# Antibody Fv substitutions against Gar1

The target was the H/ACA RNA-protein complex protein Gar1 from the DPANN group: MKKLGVVKSINEGKLVLKTEKLVKIGAKIYDEEGAFVGTVIDYFGPTMGPYLLISPKKAPEPFYGKDLYG

The starting Fv, numbered sequentially along its heavy (H:) and light (L:) chains: VH: EVKLEESGGGLVQPGGSMKLSCATSGFTFSDSAIDWVRQSPEKGLEWVAEINPKSDDYATYYAESVKGRFTISRDDSKRRVYLQMNTLRAEDTGIYYCTGRQDLRIPLDYWGQGTLVTVSA VL: DVVMTQTPLSLPVSLGNQASISCRSSQSLDDLFGGLPPHWYLQKPGQSPKLLIYKLSNRYSGVPDRFSGSGSGTDFTLKISRVEAEDLGVYFCSQLSEGQVTFGSGTKLEIK

All structures here were modeled, and every binding effect is a prediction rather than a measurement.

## Trial 1: H:proline 53 to leucine, H:leucine 104 to threonine

H:Pro53 in CDR-H2 grazed target Pro46 (unprefixed residues are the target's throughout). H:Leu104 in CDR-H3 packed against Phe44 and Gly45, with a main-chain hydrogen bond to Gly45. Per the model, the pair probably lowered affinity, so the starting design remained the template.

H:Leu53 made no lasting contact. H:Thr104 held Gly45 but lost Phe44, perhaps being too short and polar to cover the ring.

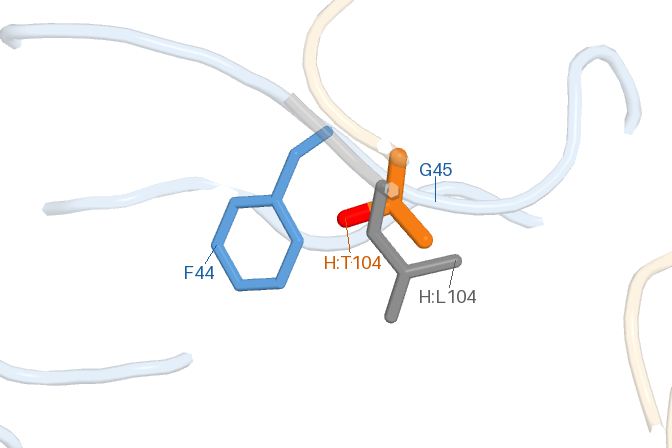
H:leucine 104 to threonine near Phe44 and Gly45, with the old side chain gray, the new one orange and target residues blue. Only one of the repeated predictions is pictured each time, with dashes for its possible hydrogen bonds; some don't hold up in repeat predictions, and the text doesn't count them.

## Trial 2: H:asparagine 52 to histidine, L:leucine 36 to proline

H:Asn52 in CDR-H2 rested on Pro46, and L:Leu36 in CDR-L1 on Leu22 and Tyr43. This binder was predicted to underperform the template.

H:His52 added a hydrogen bond to the Met48 backbone, while H:Asp56 lost one to Tyr51. L:Pro36 kept both partners, though its ring may have strained the loop.

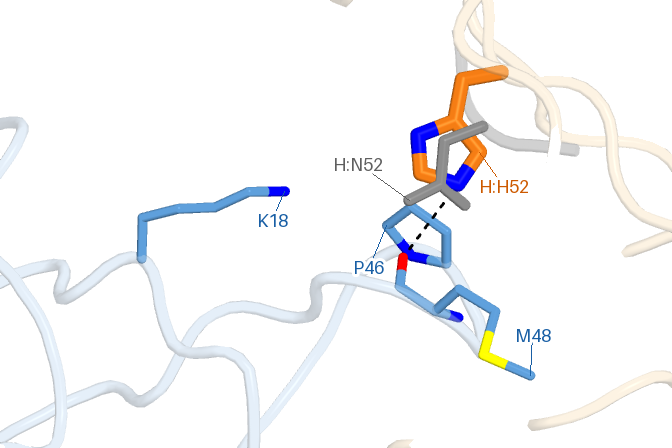
H:asparagine 52 to histidine beside Lys18, Pro46 and Met48.

## Trial 3: H:aspartate 35 to alanine, L:aspartate 31 to arginine

H:Asp35 in CDR-H1 brushed Thr47, and L:Asp31 in CDR-L1 brushed Lys24. The computed verdict was detrimental.

No reliable pose emerged. An arginine near Lys24 could have introduced charge repulsion, while alanine removed a potential hydrogen-bond partner for Thr47.

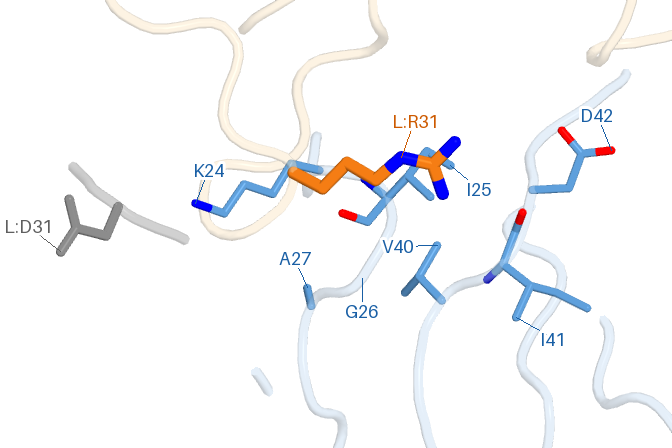
L:aspartate 31 to arginine, overlaid on the template's pose near Lys24, Ile25 and Asp42.

## Trial 4: H:glutamate 50 to tryptophan, H:serine 55 to phenylalanine

Within CDR-H2, H:Glu50 packed against Thr47 and Met48 and hydrogen-bonded to both backbones and the Thr47 hydroxyl. H:Ser55 skimmed Tyr51. Per the model, affinity probably fell sharply.

The complex could not be modeled confidently. Tryptophan cannot accept hydrogen bonds as a carboxylate does, which likely dismantled that network.

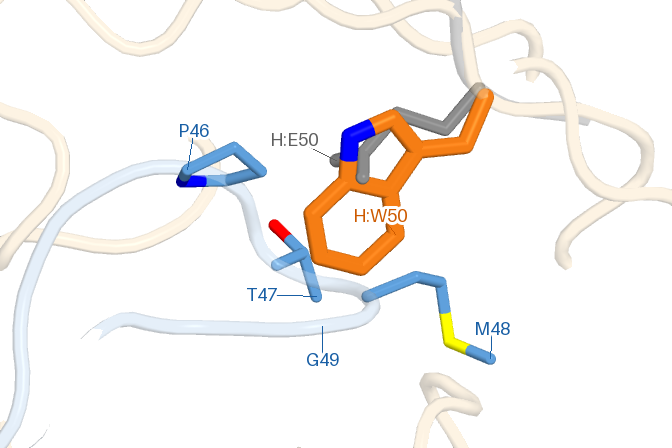
H:glutamate 50 to tryptophan, overlaid on the template's pose at Pro46, Thr47 and Met48.

## Trial 5: H:serine 32 to alanine, H:arginine 101 to threonine, L:phenylalanine 33 to leucine

H:Ser32 in CDR-H1 had no regular partner. H:Arg101 in CDR-H3 hydrogen-bonded to Thr47 and the Gly45 backbone, and L:Phe33 in CDR-L1 lay against Lys2 and Val23. The variant was expected to bind less well than the template.

Its pose was uncertain. Threonine may have been too short to reach Gly45, and leucine offered less packing surface.

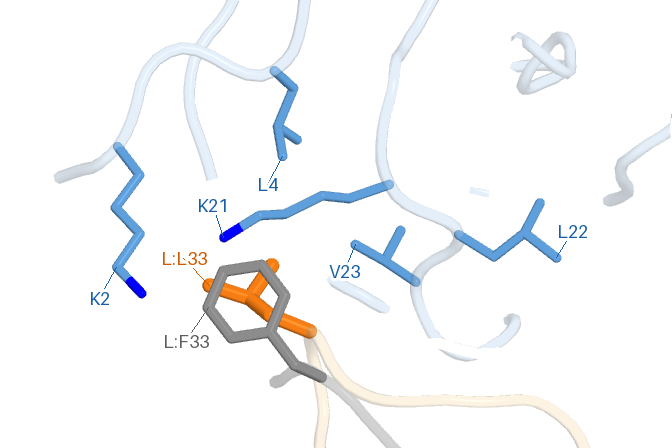
L:phenylalanine 33 to leucine near Lys2, Leu22 and Val23.

## Trial 6: H:asparagine 52 to histidine, H:glutamine 102 to glycine, L:glutamine 100 to glycine

H:Asn52 sat on Pro46, H:Gln102 in CDR-H3 had no consistent contact, and L:Gln100 in CDR-L3 grazed Met48. The predicted verdict was beneficial, and this became the template.

H:His52 again bonded to the Met48 backbone. H:Asp35 gained a hydrogen bond to Thr47 and framework H:Trp47 packed against that threonine, although a few contacts elsewhere lapsed. The glycines may have let this target loop settle in. Since histidine also appeared in trial 2, its accompanying substitutions evidently mattered.

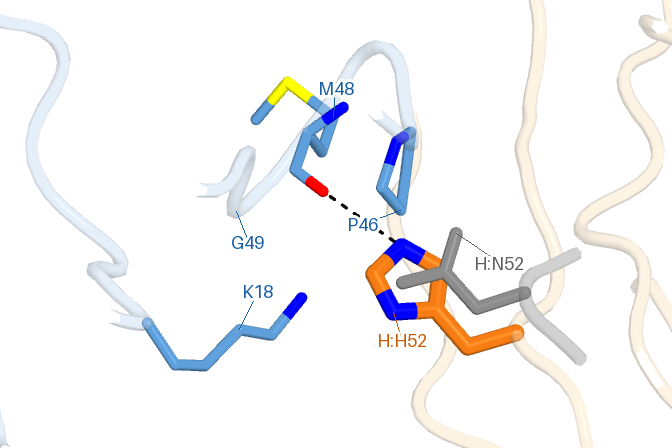
H:asparagine 52 to histidine beside Pro46, Met48 and Gly49.

## Trial 7: H:aspartate 56 to tyrosine, H:leucine 108 to methionine, L:phenylalanine 33 to leucine

H:Asp56 in CDR-H2 formed a salt bridge with Lys18, H:Leu108 in CDR-H3 skimmed Thr47, and L:Phe33 now rested on Leu22. Per the model, these substitutions probably weakened binding.

H:Tyr56 packed against Gly45, Pro46 and Tyr51, while the other two kept their contacts. The added packing apparently did not repay losing the salt bridge and the hold of H:Asp35 and H:Trp47 on Thr47.

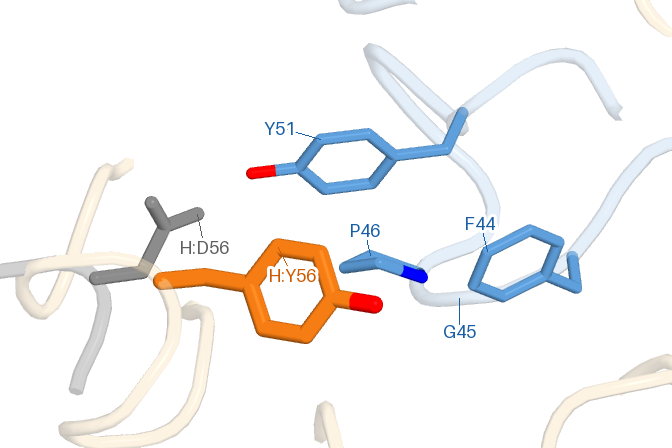
H:aspartate 56 to tyrosine near Gly45, Pro46 and Tyr51, with the template overlaid on the variant's pose.

## Trial 8: H:arginine 105 to lysine, H:leucine 108 to valine, L:leucine 36 to asparagine

In CDR-H3, H:Arg105 grazed Phe44 and H:Leu108 grazed Thr47, while L:Leu36 packed against Leu22 and Tyr43. This binder trailed the template in predicted affinity.

The heavy-chain replacements stayed peripheral, but H:Asp35 and H:Trp47 again lost Thr47. L:Asn36 only brushed the leucine's partners, and L:Pro37 lost Tyr43. An amide probably suited this hydrophobic patch poorly.

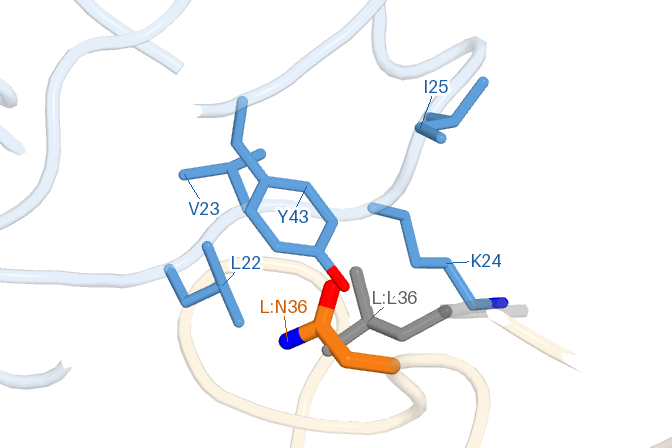
L:leucine 36 to asparagine near Leu22, Val23 and Tyr43.

## Trial 9: H:histidine 52 to valine, L:phenylalanine 33 to aspartate

H:His52 packed against Pro46 and bonded to the Met48 backbone, and L:Phe33 lay on Leu22. The model judged the pair detrimental.

H:Val52 kept Pro46 but had no polar group for Met48. L:Asp33 traded Leu22 packing for a hydrogen bond from its backbone to Lys24. Either loss could explain the result.

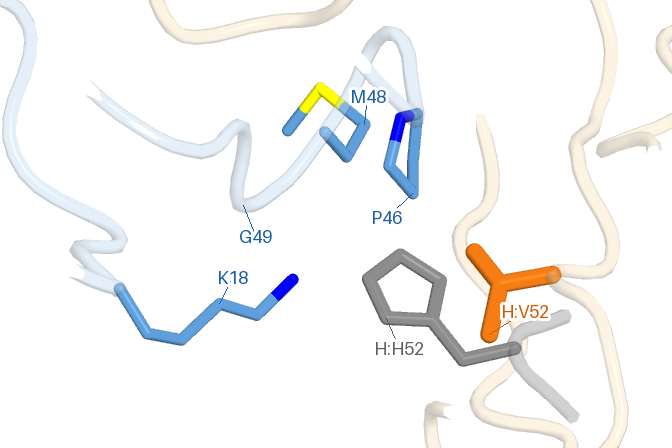
H:histidine 52 to valine beside Pro46 and Met48.

## Trial 10: H:glutamate 50 to serine, L:glycine 34 to glutamate

H:Glu50 hydrogen-bonded to Thr47 and Met48 and packed against Pro46 and Thr47. L:Gly34 in CDR-L1 lightly contacted Lys24. Per the model, affinity probably dropped steeply.

No dependable pose was found. With tryptophan and now serine both in badly faring variants, H:50 seemed to need glutamate's reach and carboxylate, though neither was tested alone.

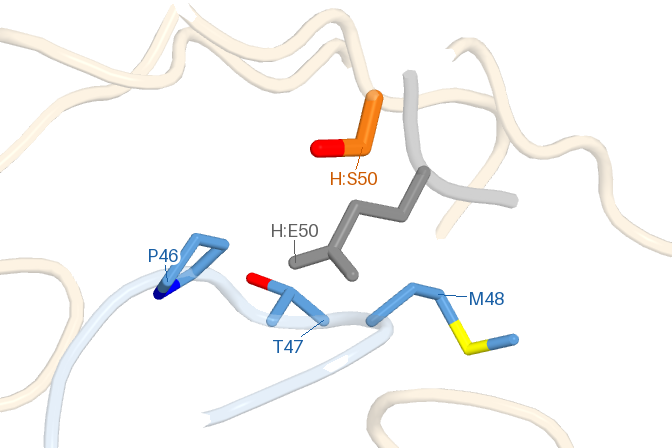
H:glutamate 50 to serine at Pro46, Thr47 and Met48.

## Trial 11: H:phenylalanine 29 to leucine, L:aspartate 31 to glutamate, L:phenylalanine 33 to tyrosine, L:serine 97 to threonine

H:Phe29 in CDR-H1 made no stable target contact. L:Asp31 brushed Lys24, L:Phe33 packed against Leu22, and L:Ser97 in CDR-L3 grazed Leu22. This binder was predicted to outbind the template and replaced it.

L:Tyr33 spread across Lys21, Leu22 and Val23, the L:Glu31 backbone bonded to Lys24, and L:Glu98 gained packing on Leu22. H:Leu29 and L:Thr97 added no contacts. Fuller coverage of this target loop plausibly helped, though the credit cannot be divided.

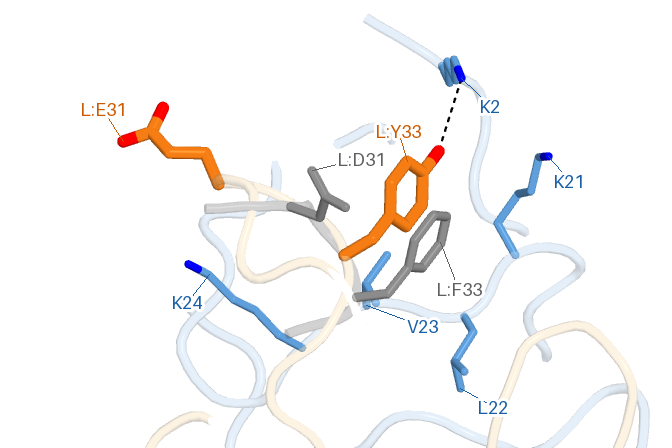
L:phenylalanine 33 to tyrosine and L:aspartate 31 to glutamate along Lys21 through Lys24.

## Trial 12: H:arginine 101 to threonine, L:tyrosine 33 to leucine, L:threonine 97 to glycine, L:glutamate 98 to leucine

H:Arg101 engaged Gly45 through Thr47, and L:Tyr33 covered Lys21 through Val23. In CDR-L3, L:Thr97 skimmed Leu22, while L:Glu98 packed against it and bonded to its backbone. The computed verdict was strongly detrimental.

The model could not place the binder reliably. Removing an aromatic ring and two hydrogen-bonding side chains probably loosened both target loops at once.

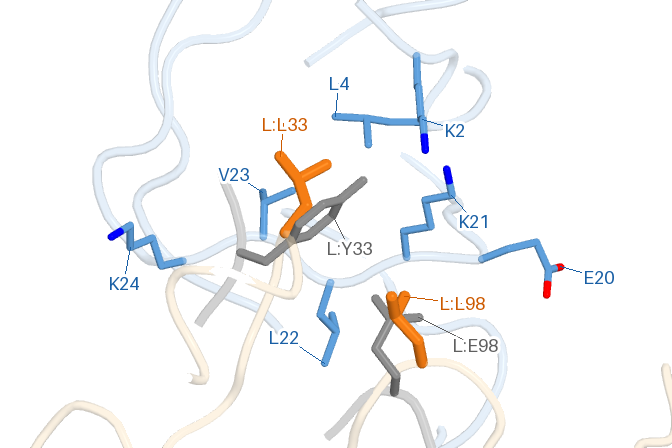
L:tyrosine 33 to leucine and L:glutamate 98 to leucine around Lys21, Leu22 and Val23.

## Trial 13: H:aspartate 56 to tyrosine, L:glutamate 31 to tyrosine, L:leucine 96 to valine, L:glycine 100 to asparagine

H:Asp56 paired with Lys18, and the L:Glu31 backbone bonded to Lys24. In CDR-L3, L:Leu96 packed against Leu22, Tyr43 and Thr47, while L:Gly100 grazed Thr47 and Met48. Per the model, binding probably became much weaker.

The pose was unresolved. Valine may have underfilled the space between the target loops, and two acids near lysines were gone.

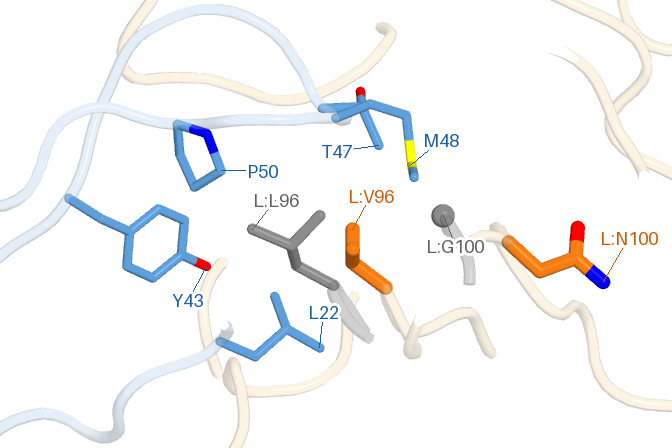
L:leucine 96 to valine and L:glycine 100 to asparagine near Leu22, Tyr43, Thr47 and Met48.

## Trial 14: H:aspartate 35 to serine, H:arginine 105 to serine

H:Asp35 hydrogen-bonded to Thr47, and H:Arg105 brushed Phe44. This binder was predicted to fall far short of the template.

H:Ser35 lost the bond, presumably for lack of reach, while H:Ser105 still brushed Phe44. H:Glu50 also lost Pro46, and L:Glu98 its bond to Leu22. Together with trial 3, this suggested that aspartate mattered at H:35.

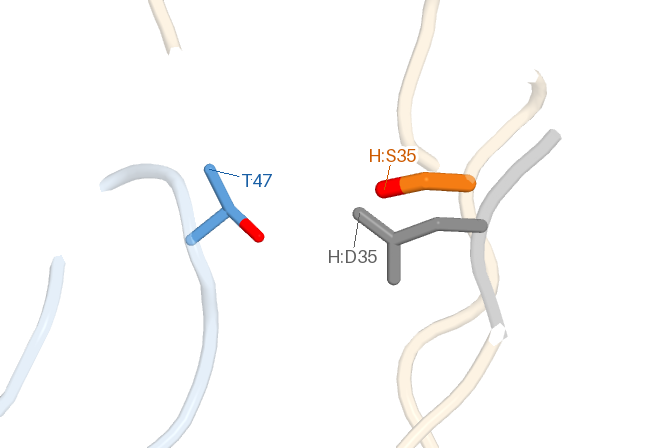
H:aspartate 35 to serine beside Thr47.

## Trial 15: H:arginine 101 to glutamine, L:glycine 35 to proline

H:Arg101 packed against Gly45 and Pro46 and hydrogen-bonded to Thr47 and the Gly45 backbone. L:Gly35 in CDR-L1 had no lasting partner. The predicted verdict was beneficial, making this the template.

H:Gln101 kept only the Gly45 bond, so its contacts did not explain the gain. L:Pro35 made no steady contact itself, but L:Leu36 and L:Pro37 gained packing on Ile25. Proline may have stiffened CDR-L1 in a useful shape.

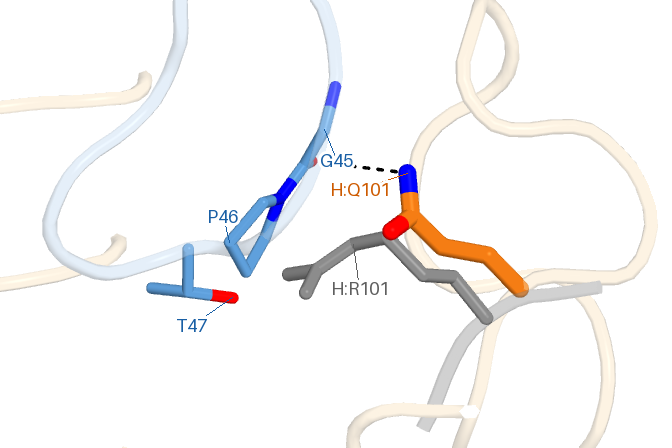
H:arginine 101 to glutamine near Gly45, Pro46 and Thr47.

## The final design and what Gar1 wants

The best design carried the substitutions of trials 6, 11 and 15. It had a confidently modeled interface and was predicted to bind far better than the start.

Its sequence was: VH: EVKLEESGGGLVQPGGSMKLSCATSGFTLSDSAIDWVRQSPEKGLEWVAEIHPKSDDYATYYAESVKGRFTISRDDSKRRVYLQMNTLRAEDTGIYYCTGQGDLRIPLDYWGQGTLVTVSA VL: DVVMTQTPLSLPVSLGNQASISCRSSQSLDELYGPLPPHWYLQKPGQSPKLLIYKLSNRYSGVPDRFSGSGSGTDFTLKISRVEAEDLGVYFCSQLTEGGVTFGSGTKLEIK

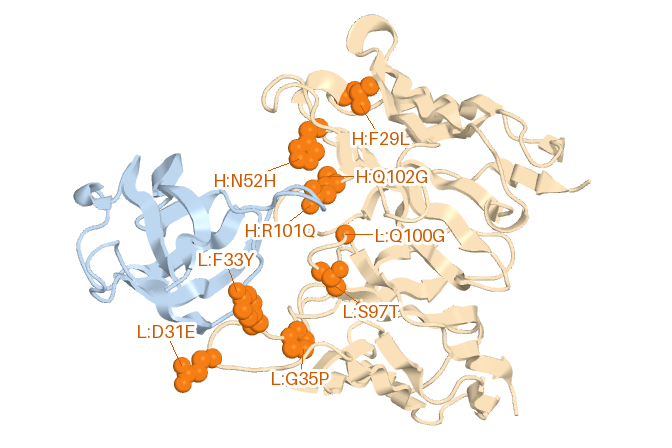
The whole final complex, with the target pale blue, the binder pale orange and side chains differing from the start as orange spheres.

The predictions favored polar partners for the Gly45 to Met48 loop: acids at H:35 and H:50, histidine at H:52, and a long hydrogen-bond donor such as glutamine at H:101. H:Trp47, H:Tyr61 and H:Leu104 supplied the surrounding packing.

Around Lys21 to Ile25 and Tyr43, they favored hydrophobic coverage from leucines at L:32, L:36 and L:96, plus tyrosine at L:33, which in the final model also hydrogen-bonded to Lys2. L:Glu98 held the Leu22 backbone, and L:Lys55 paired with Asp42.

They disfavored replacing the H:35 or H:50 carboxylates, threonine at H:101 or H:104, tyrosine at H:56, leucine or aspartate at L:33, and asparagine or proline at L:36. Every trial combined substitutions, so each of these preferences remains an inference.